Designing an antibody against a YoeB family toxin

The target is a type II toxin-antitoxin system YoeB family toxin from Herbaspirillum.

Target sequence: MKLLLTPGAAEDLDFWQATDRPFAEKICRILRKLKHGQPLPGHQITQLPLNLHGLNAVRVSAEHRIVFERLRDDIIVHQCRFHI

Starting antibody Fv, numbered sequentially along each chain: VH: QVQLVQSGAEVKKPGASVKVSCKASGYTSTSNSVSWVRQAPGQGIEWMGWINRELDVTNYAQKVQGRVTMTTDRSTSTAYMDLRSLRSDDTAVYYCARQIFSSSSSSNHYYGEAVWGQGTTVTVSS VL: DVVMTQSPLSLPVTLGQPASISCRSSQSLASLLNGHPLNWFQQRPGQSPRRLIYKVSIRASGVPDRFSGSGSGTDFTLKISRVEAEDVGFYYCMQDLPVTITFGGGTKVEIK

The two are predicted to dock like this:
């Protein structure tokens, strides 16, 4: 199973690394669990409405989500900053 | 301010490999991602892939999948692009690039500029 | 991969006159999360590329307002309202839909 980041997701992660290192580490922990197919206890996963193409959201905080999708051999991360 | 300094020009035979380095230096380094592109003589820009240093995650362009490996060395702030099984159509100037991440009050999401290396000319000829 | 096709390949312009560059994608670039992830880059002679426009129509920091972008779906346009001498160089559209990035073939803008 391969983890892939869109350019937008990569920019979001770079933002966290530069402005809030502990929060970046929290996001990276979640992303590593997704990459290895591990469960995410303590994080709510919500399927976004169908008009968002079947994307999933992992709650990181009140203001921030990780938005991703699953395709066969890949997990594609679309963003890791902001919600909706 | 961040500067990206790339390794020098290379001349290779078909079937060989090349490893281009890209060292970040300056007062501040803000990007964990390094992108690699190339530009063949008289041609446009072709994206080769990128690597995220924190996650060790890579995305490679389909054209070079299986022939390219991108790595980083955090202790030296250096990224590497290793291209194997070289062909004459791999002749190009290779660039690394990183985004400038602004923490100014006006922008919390967008990086307005990229920093590019000076380019590394790789020539593949018989 | 998404193929990006630019026209014209060469665009000779008169100083002070408008210029227009077209970019077409092989598939729709519509995205609810990112809008249309269509960018325009400028590469001046002897320089590395720089981003002019992202998300179709948003100017990057420090880009003059004579540059504007428009379009949707598969068809996109970069316009320079009044060409200045410093605008000479190559212009590329670029898409960054998931996991791959592709550039258009480029348009050379030169003063005639």
């Amino acid at each position: 199973m391969k983890l892939l980041l869109t350019p937008g997701a990569a920019e979001d992660l770079d933002f966290w690394q530069a402005t809030d290192r502990p929060f970046a580490e929290k996001i990276c922990r979640i992303l590593r669990k997704l990459k290895h197919g591990q469960p995410l206890p303590g994080h709510q996963i919500t399927q976004l409405p169908l008009n968002l193409h079947g994307l999933n959201a992992v709650r990181v905080s009140a203001e921030h989500r990780i938005v991703f999708e699953r395709l066969r051999d890949d997990i594609i991360v679309h963003q890791c900053r902001f919600h909706i | 301010q961040v500067q990206l300094v790339q390794s020098g020009a290379e001349v290779k035979k078909p079937g060989a490999s090349v490893k281009v380095s890209c060292k970040a230096s300056g007062y501040t380094s803000t990007s964990n991602s390094v992108s690699w592109v190339r530009q063949a003589p008289g041609q446009g820009i072709e994206w080769m892939g990128w690597i995220n240093r924190e996650l060790d995650v890579t995305n490679y362009a389909q054209k070079v999948q299986g022939r390219v490996t991108m790595t980083t060395d955090r202790s030296t702030s250096t990224a590497y692009m290793d291209l194997r099984s070289l062909r004459s159509d791999d002749t190009a100037v290779y660039y690394c690039a990183r985004q400038i991440f602004s923490s100014s009050s006006s922008s919390n999401h967008y990086y307005g500029e990229a920093v590019w290396g000076q380019g590394t000319t790789v020539t593949v000829s018989s | 991969d998404v193929v990006m096709t630019q026209s014209p390949l060469s665009l000779p312009v008169t100083l002070g006159q408008p210029a227009s560059i077209s970019c077409r994608s092989s598939q729709s670039l519509a995205s609810l999360l990112n809008g249309h992830p269509l960018n325009w880059f400028q590469q001046r002679p002897g320089q590395s590329p720089r981003r002019l426009i992202y998300k179709v129509s948003i100017r990057a920091s420090g880009v003059p307002d004579r540059f504007s972008g428009s379009g949707s779906g598969t068809d996109f346009t970069l316009k320079i309202s009044r060409v200045e001498a410093e605008d000479v160089g190559f212009y590329y559209c670029m898409q960054d839909l998931p996991v791959t990035i592709t550039f258009g073939g480029g348009t050379k803008v030169e003063i005639k």

All structures and binding outcomes here are computed, and none has been tested experimentally.

In the starting design, our baseline, VH Phe101 rests against target Asp14 and Phe15, and VL Val99 against target Leu4 and Ile76. What is the expected affinity change for VH F101A with VL V99D?

Prediction: A decrease, so the baseline stands. No reliable pose emerges, but trimming a ring and placing a charge beside greasy side chains could each cost hydrophobic contact.

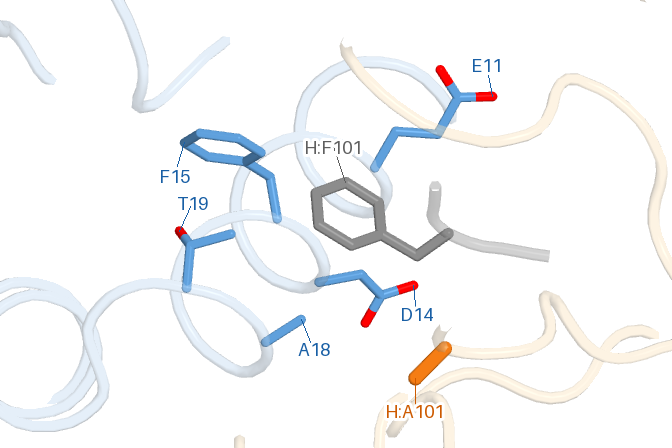
VH F101A overlaid on the baseline pose near target Asp14 and Phe15, with the old side chain gray, the new one orange and target residues blue. Dashes in these pictures mark polar contacts in a single prediction; the text goes by what most predictions agree on, which may be fewer bonds.

VL Leu33 touches target Leu55 and His78, while VL Asn34 has no steady partner. Is the effect of VL L33F/N34H on affinity positive, negative, or null?

Prediction: Positive, and this becomes the baseline. VL Phe33 adds target Val67 and Ile84, and VL His34 meets target Gly8 and hydrogen-bonds to the His78 backbone. Fuller coverage of this largely hydrophobic patch probably helps, though either mutation could be responsible.

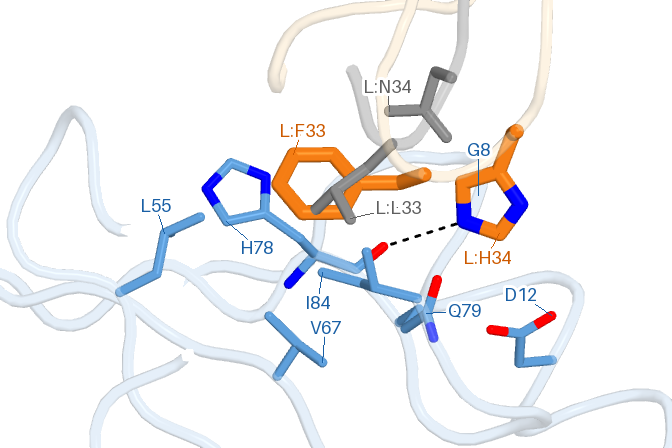
VL L33F/N34H with target Gly8, Leu55, Val67, His78 and Ile84.

VH Ser33 grazes target Ala10 and Asp14, VH Glu54 touches target Cys28 and forms a salt bridge with Arg32, and VH Gln99 hydrogen-bonds to target Glu11. Does VH S33V/E54M/Q99R make the binder stick better?

Prediction: Yes, it improves binding, and all three mutations carry forward. VH Met54 gives up the salt bridge but spreads over target Leu13, Gln17, Ala24 and Cys28. VH Arg99 pairs with target Glu11, while VH Val33 only brushes Ala10. The added packing and new charge pair are both plausible causes.

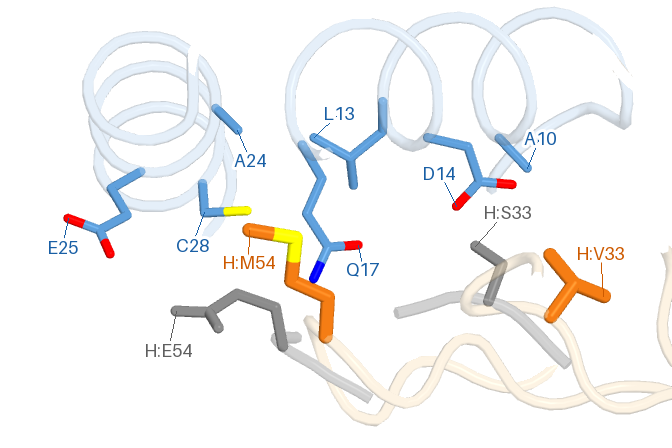
VH E54M/S33V with target Ala10, Leu13, Gln17, Ala24 and Cys28.

VH Ser31 hydrogen-bonds to target Asp14, and VH His109 leans on target Phe15. How should affinity change with VH S31D/H109T?

Prediction: A large decrease, and the baseline stays. The pose is uncertain, but aspartate may repel target Asp14, and threonine may fall short of Phe15.

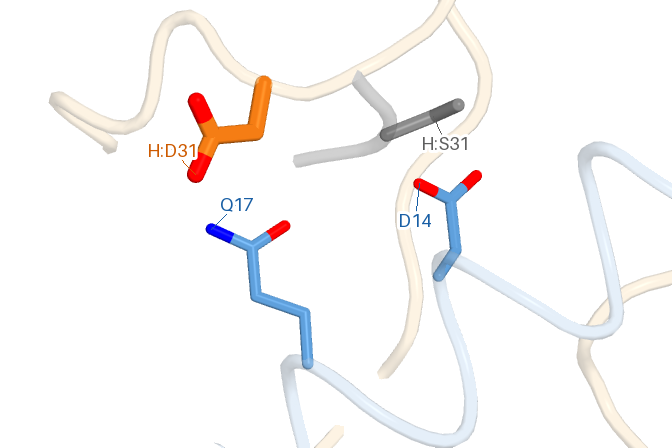
VH S31D overlaid on the baseline pose beside target Asp14 and Gln17.

VH Asn32 hydrogen-bonds to target Asp14 and Gln17, VH Val57 contacts target Leu3 and Leu5, and VH Glu113 has no regular contact. Is the effect of VH N32G/V57L/E113K positive, negative, or null?

Prediction: Strongly negative, so none is kept. VH Gly32 retains only its backbone bond to target Asp14, VH Leu57 trades target Leu5 for Lys35, and VH Lys113 stays unengaged. VH Asn52 and Asn59 also lose target Leu5, suggesting a loosened hold on that strand.

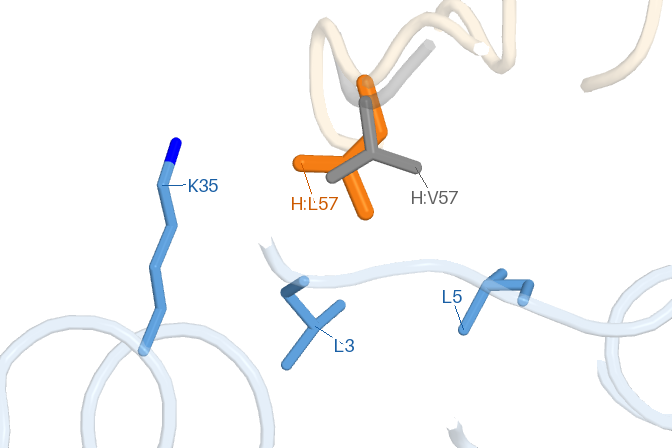
VH V57L with target Leu3, Leu5 and Lys35.

Alongside those bonds from VH Asn32, VH Phe101 now lies against target Asp14 and Ala18. Does VH N32D/F101H strengthen binding?

Prediction: No, it makes binding much worse and is discarded. With no trustworthy pose, we can only suspect the acid beside target Asp14 or the smaller, more polar ring.

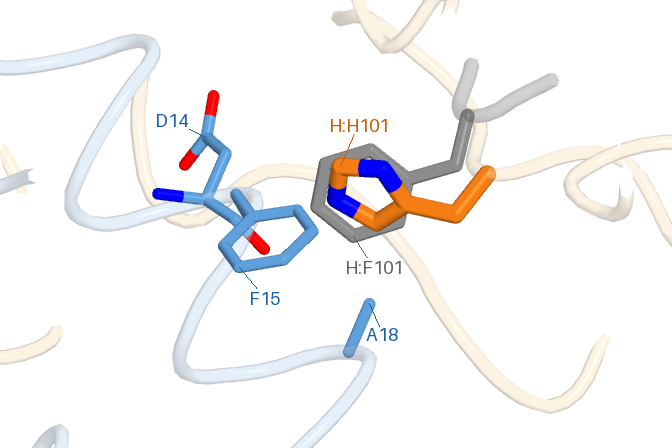
VH F101H with target Asp14, Phe15 and Ala18.

VH Asn32 bonds to target Asp14 and Gln17, VH Tyr111 covers target Glu11, and VL Phe33 spans target Leu52, Leu55, Val67, His78, Gln79 and Ile84. What affinity change is expected for VH N32K/Y111H with VL F33I?

Prediction: A decrease, leaving the baseline unchanged. VH Lys32 loses the side-chain hydrogen bonds, VH His111 hardly reaches target Glu11, and VL Ile33 keeps only target His78 and Ile84. Each loss could contribute.

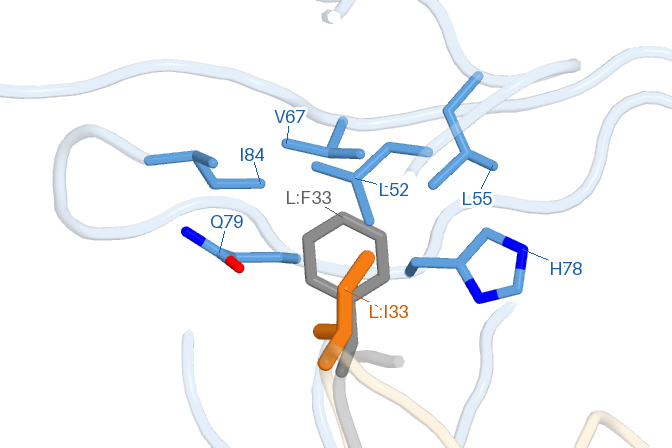
VL F33I with target Leu52, Leu55, Val67, His78 and Ile84.

VH Ser31 bonds to target Asp14, VH Met54 nestles between target Leu13 and Cys28, and VH His109 touches target Phe15. Is the effect of VH S31R/M54W/H109W positive, negative, or null?

Prediction: Strongly negative, and the variant is dropped. It has no dependable pose. All three replacements are larger, so crowding is a reasonable guess.

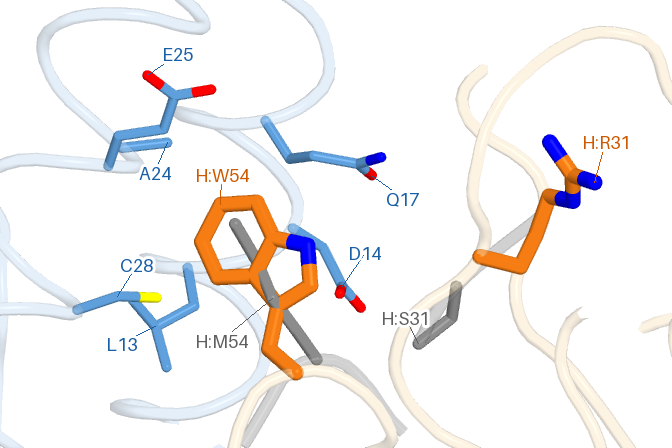
VH M54W/S31R with target Leu13, Asp14, Gln17, Ala24 and Cys28.

VL Phe33 occupies the patch around target Leu55, and VL Val99 touches target Leu4, Thr6 and Ile76. Does VL F33Y/V99I tighten binding?

Prediction: No, it makes binding far worse, so the baseline holds. VL Tyr33 loses target Leu52 and His78, and VL Ile99 loses target Thr6. An extra hydroxyl or carbon may upset a close fit, although these modest losses hardly explain so large a drop.

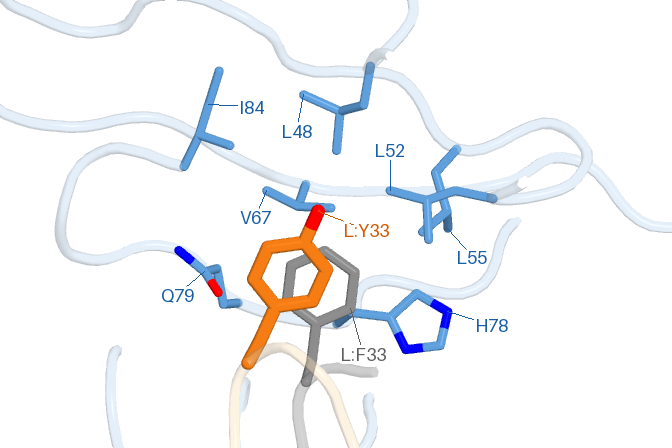
VL F33Y with target Leu52, Leu55, Val67, His78 and Ile84.

VL Leu32 sits against target Leu52, and VH Ser31 bonds to target Asp14. What is the expected affinity change for VH S31Y with VL L32M?

Prediction: A large decrease, and neither is kept. The model cannot place this variant with confidence. Tyrosine may be too bulky for the serine's site, but methionine could share the blame.

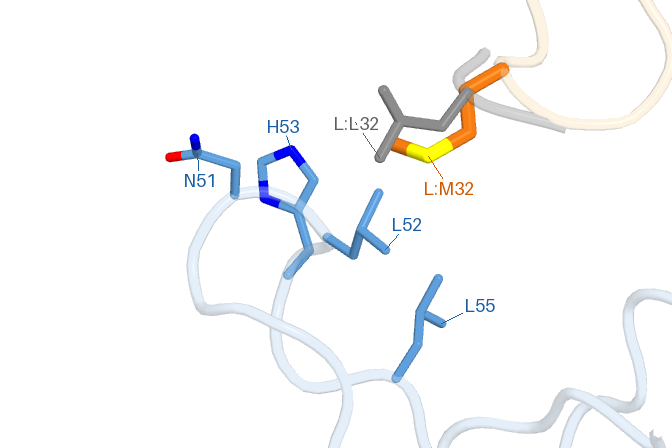
VL L32M with target Asn51, Leu52, His53 and Leu55.

VH Thr58 skims target Lys2 and Leu4, VH Ser107 lacks a steady partner, and VL Leu32 touches target Leu52. Is the effect of VH T58I/S107D with VL L32M positive, negative, or null?

Prediction: Strongly negative, so the baseline remains. VH Ile58 grazes target Leu4, VH Asp107 stays free, and VL Met32 still meets target Leu52. The contacts leave the drop unexplained, though both variants containing VL L32M fare badly.

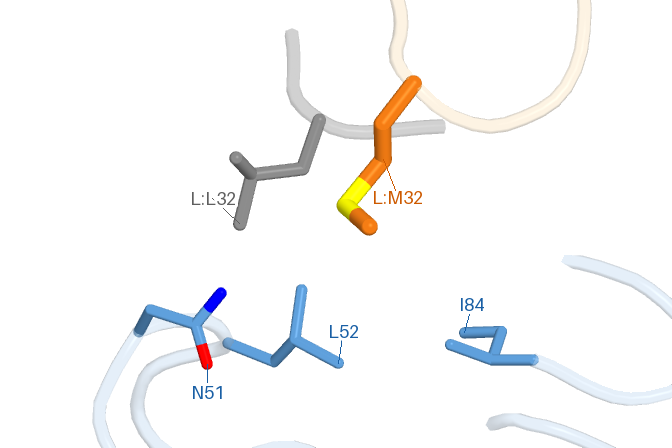
VL L32M with target Asn51, Leu52 and Ile84.

VL Leu32 contacts target Leu52, while VL Pro98 lightly touches target Thr6, Pro7 and His78. Does VL L32I/P98Q give a better grip?

Prediction: Yes, it improves binding and becomes the baseline. VL Ile32 keeps target Leu52, and VL Gln98 just brushes Pro7. Nearby, VL His34 gains target Gly8 while losing one bond to His78, and VL Ile101 gains target Pro7. The loops may settle better, but the contacts give no clear cause.

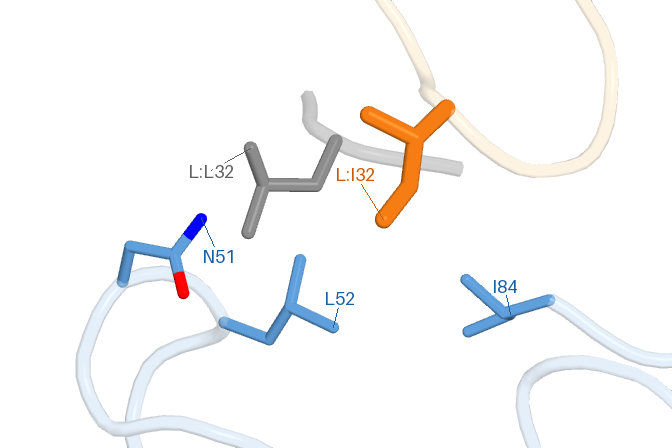
VL L32I with target Asn51, Leu52 and Ile84.

VH Leu55 contacts target Leu5, Leu13, Cys28 and Arg32, and VH Ser107 grazes target Arg81. VL His34 touches target Gly8 and bonds to the His78 backbone. What affinity change is expected for VH L55I/S107D with VL H34W?

Prediction: None to speak of, so the baseline stays. VH Ile55 exchanges target Leu5 and Leu13 for Leu31, and VH Asp107 finds no partner. VL Trp34 keeps the backbone bond and adds target Asp12 and Gln79. Gains and losses may cancel.

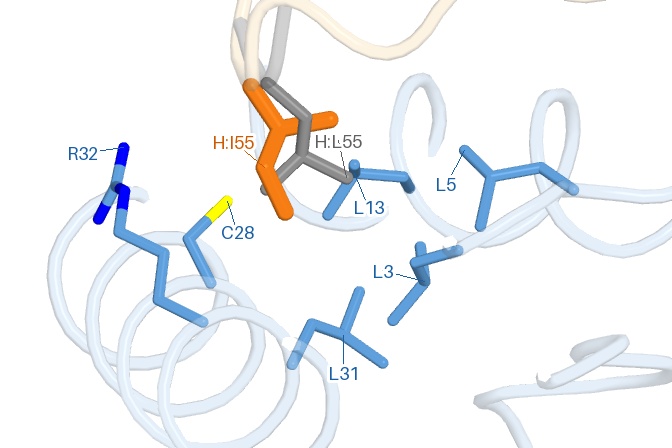
VH L55I with target Leu5, Leu13, Cys28, Leu31 and Arg32.

VH Ser31 still bonds to target Asp14, while VH Ser103 makes no lasting contact. Is the effect of VH S31D/S103R positive, negative, or null?

Prediction: Negative, and the variant is set aside. Neither new residue engages the target steadily, and VH Phe101 shifts from target Asp14 to Phe15. Losing the serine's bond is a likely cause, consistent with the other replacements there.

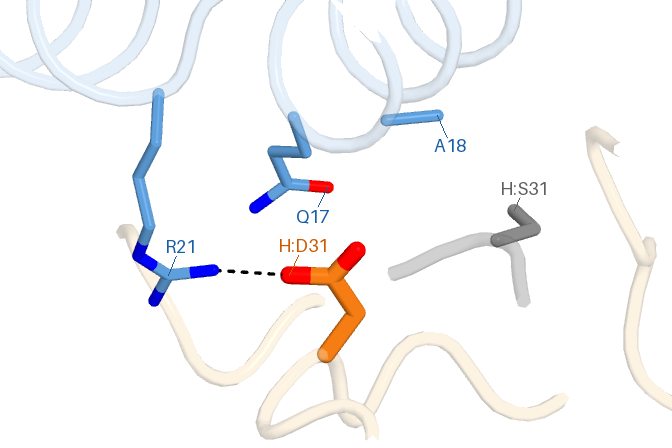
VH S31D, with the baseline binder overlaid on the variant's pose, near target Gln17, Ala18 and Arg21.

VH Asn32 bonds to target Asp14 through both backbone and side chain, and VL Val99 touches target Leu4 and Thr6. Does VH N32S with VL V99N help the binder stick?

Prediction: No, it makes binding worse, and the baseline is retained. VH Ser32 preserves both kinds of bond, while VL Asn99 keeps only target Leu4. Suspicion therefore leans toward the polar replacement for valine.

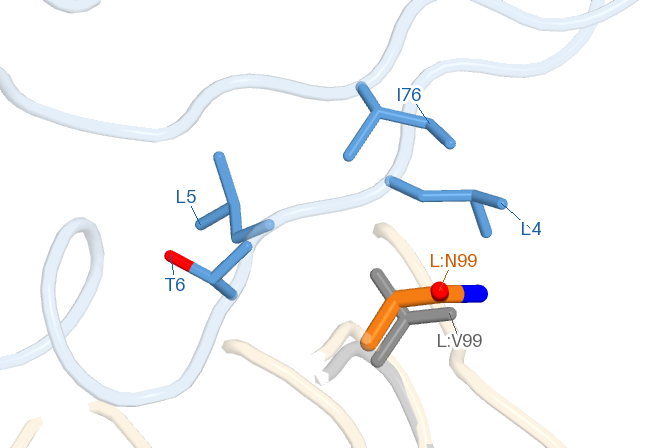
VL V99N with target Leu4, Leu5, Thr6 and Ile76.

The best design carries VH S33V/E54M/Q99R and VL L32I/L33F/N34H/P98Q. It is predicted to bind far better than the start, with moderate confidence in its interface.

Final sequence: VH: QVQLVQSGAEVKKPGASVKVSCKASGYTSTSNVVSWVRQAPGQGIEWMGWINRMLDVTNYAQKVQGRVTMTTDRSTSTAYMDLRSLRSDDTAVYYCARRIFSSSSSSNHYYGEAVWGQGTTVTVSS VL: DVVMTQSPLSLPVTLGQPASISCRSSQSLASIFHGHPLNWFQQRPGQSPRRLIYKVSIRASGVPDRFSGSGSGTDFTLKISRVEAEDVGFYYCMQDLQVTITFGGGTKVEIK

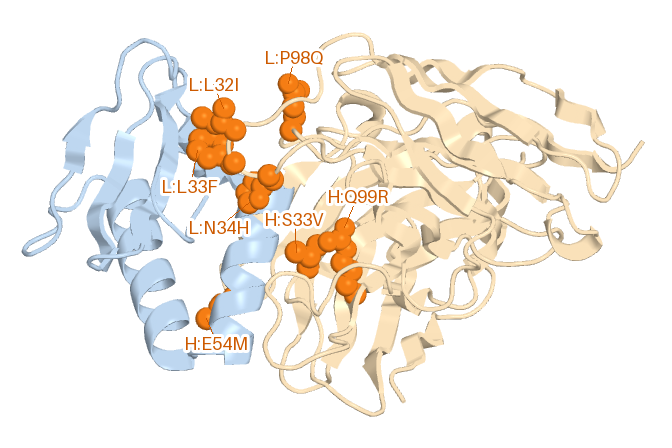
The final complex, with the target pale blue, the binder pale orange and side chains that differ from the start as orange spheres.

Since mutations always came in groups, the advice for any single position is an inference. The predictions favor well-fitted hydrophobic side chains: VL Phe33 over target Leu55, Val67 and Ile84, VL Ile32 against Leu52, and VL Val99 beside Leu4. Likewise, VH Met54 and Leu55 cover target Leu13 and Cys28, VH Trp50 and Val57 line the strand holding Leu3 and Leu5, and VH Phe101 rests on Asp14 and Ala18.

Among polar contacts, they favor small, neutral hydrogen-bonding residues at VH 31 and 32 for target Asp14, and VH Arg99 with Tyr111 at target Glu11. VL 34 suits a ring that can bond to the target His78 backbone, with histidine preferred and tryptophan apparently tolerated.

They argue against acids beside target Asp14, bulk at VH 31, shrinking VH Phe101, methionine at VL 32, and tyrosine or isoleucine at VL 33. At VL 99, even the conservative step from valine to isoleucine came with weaker predicted binding.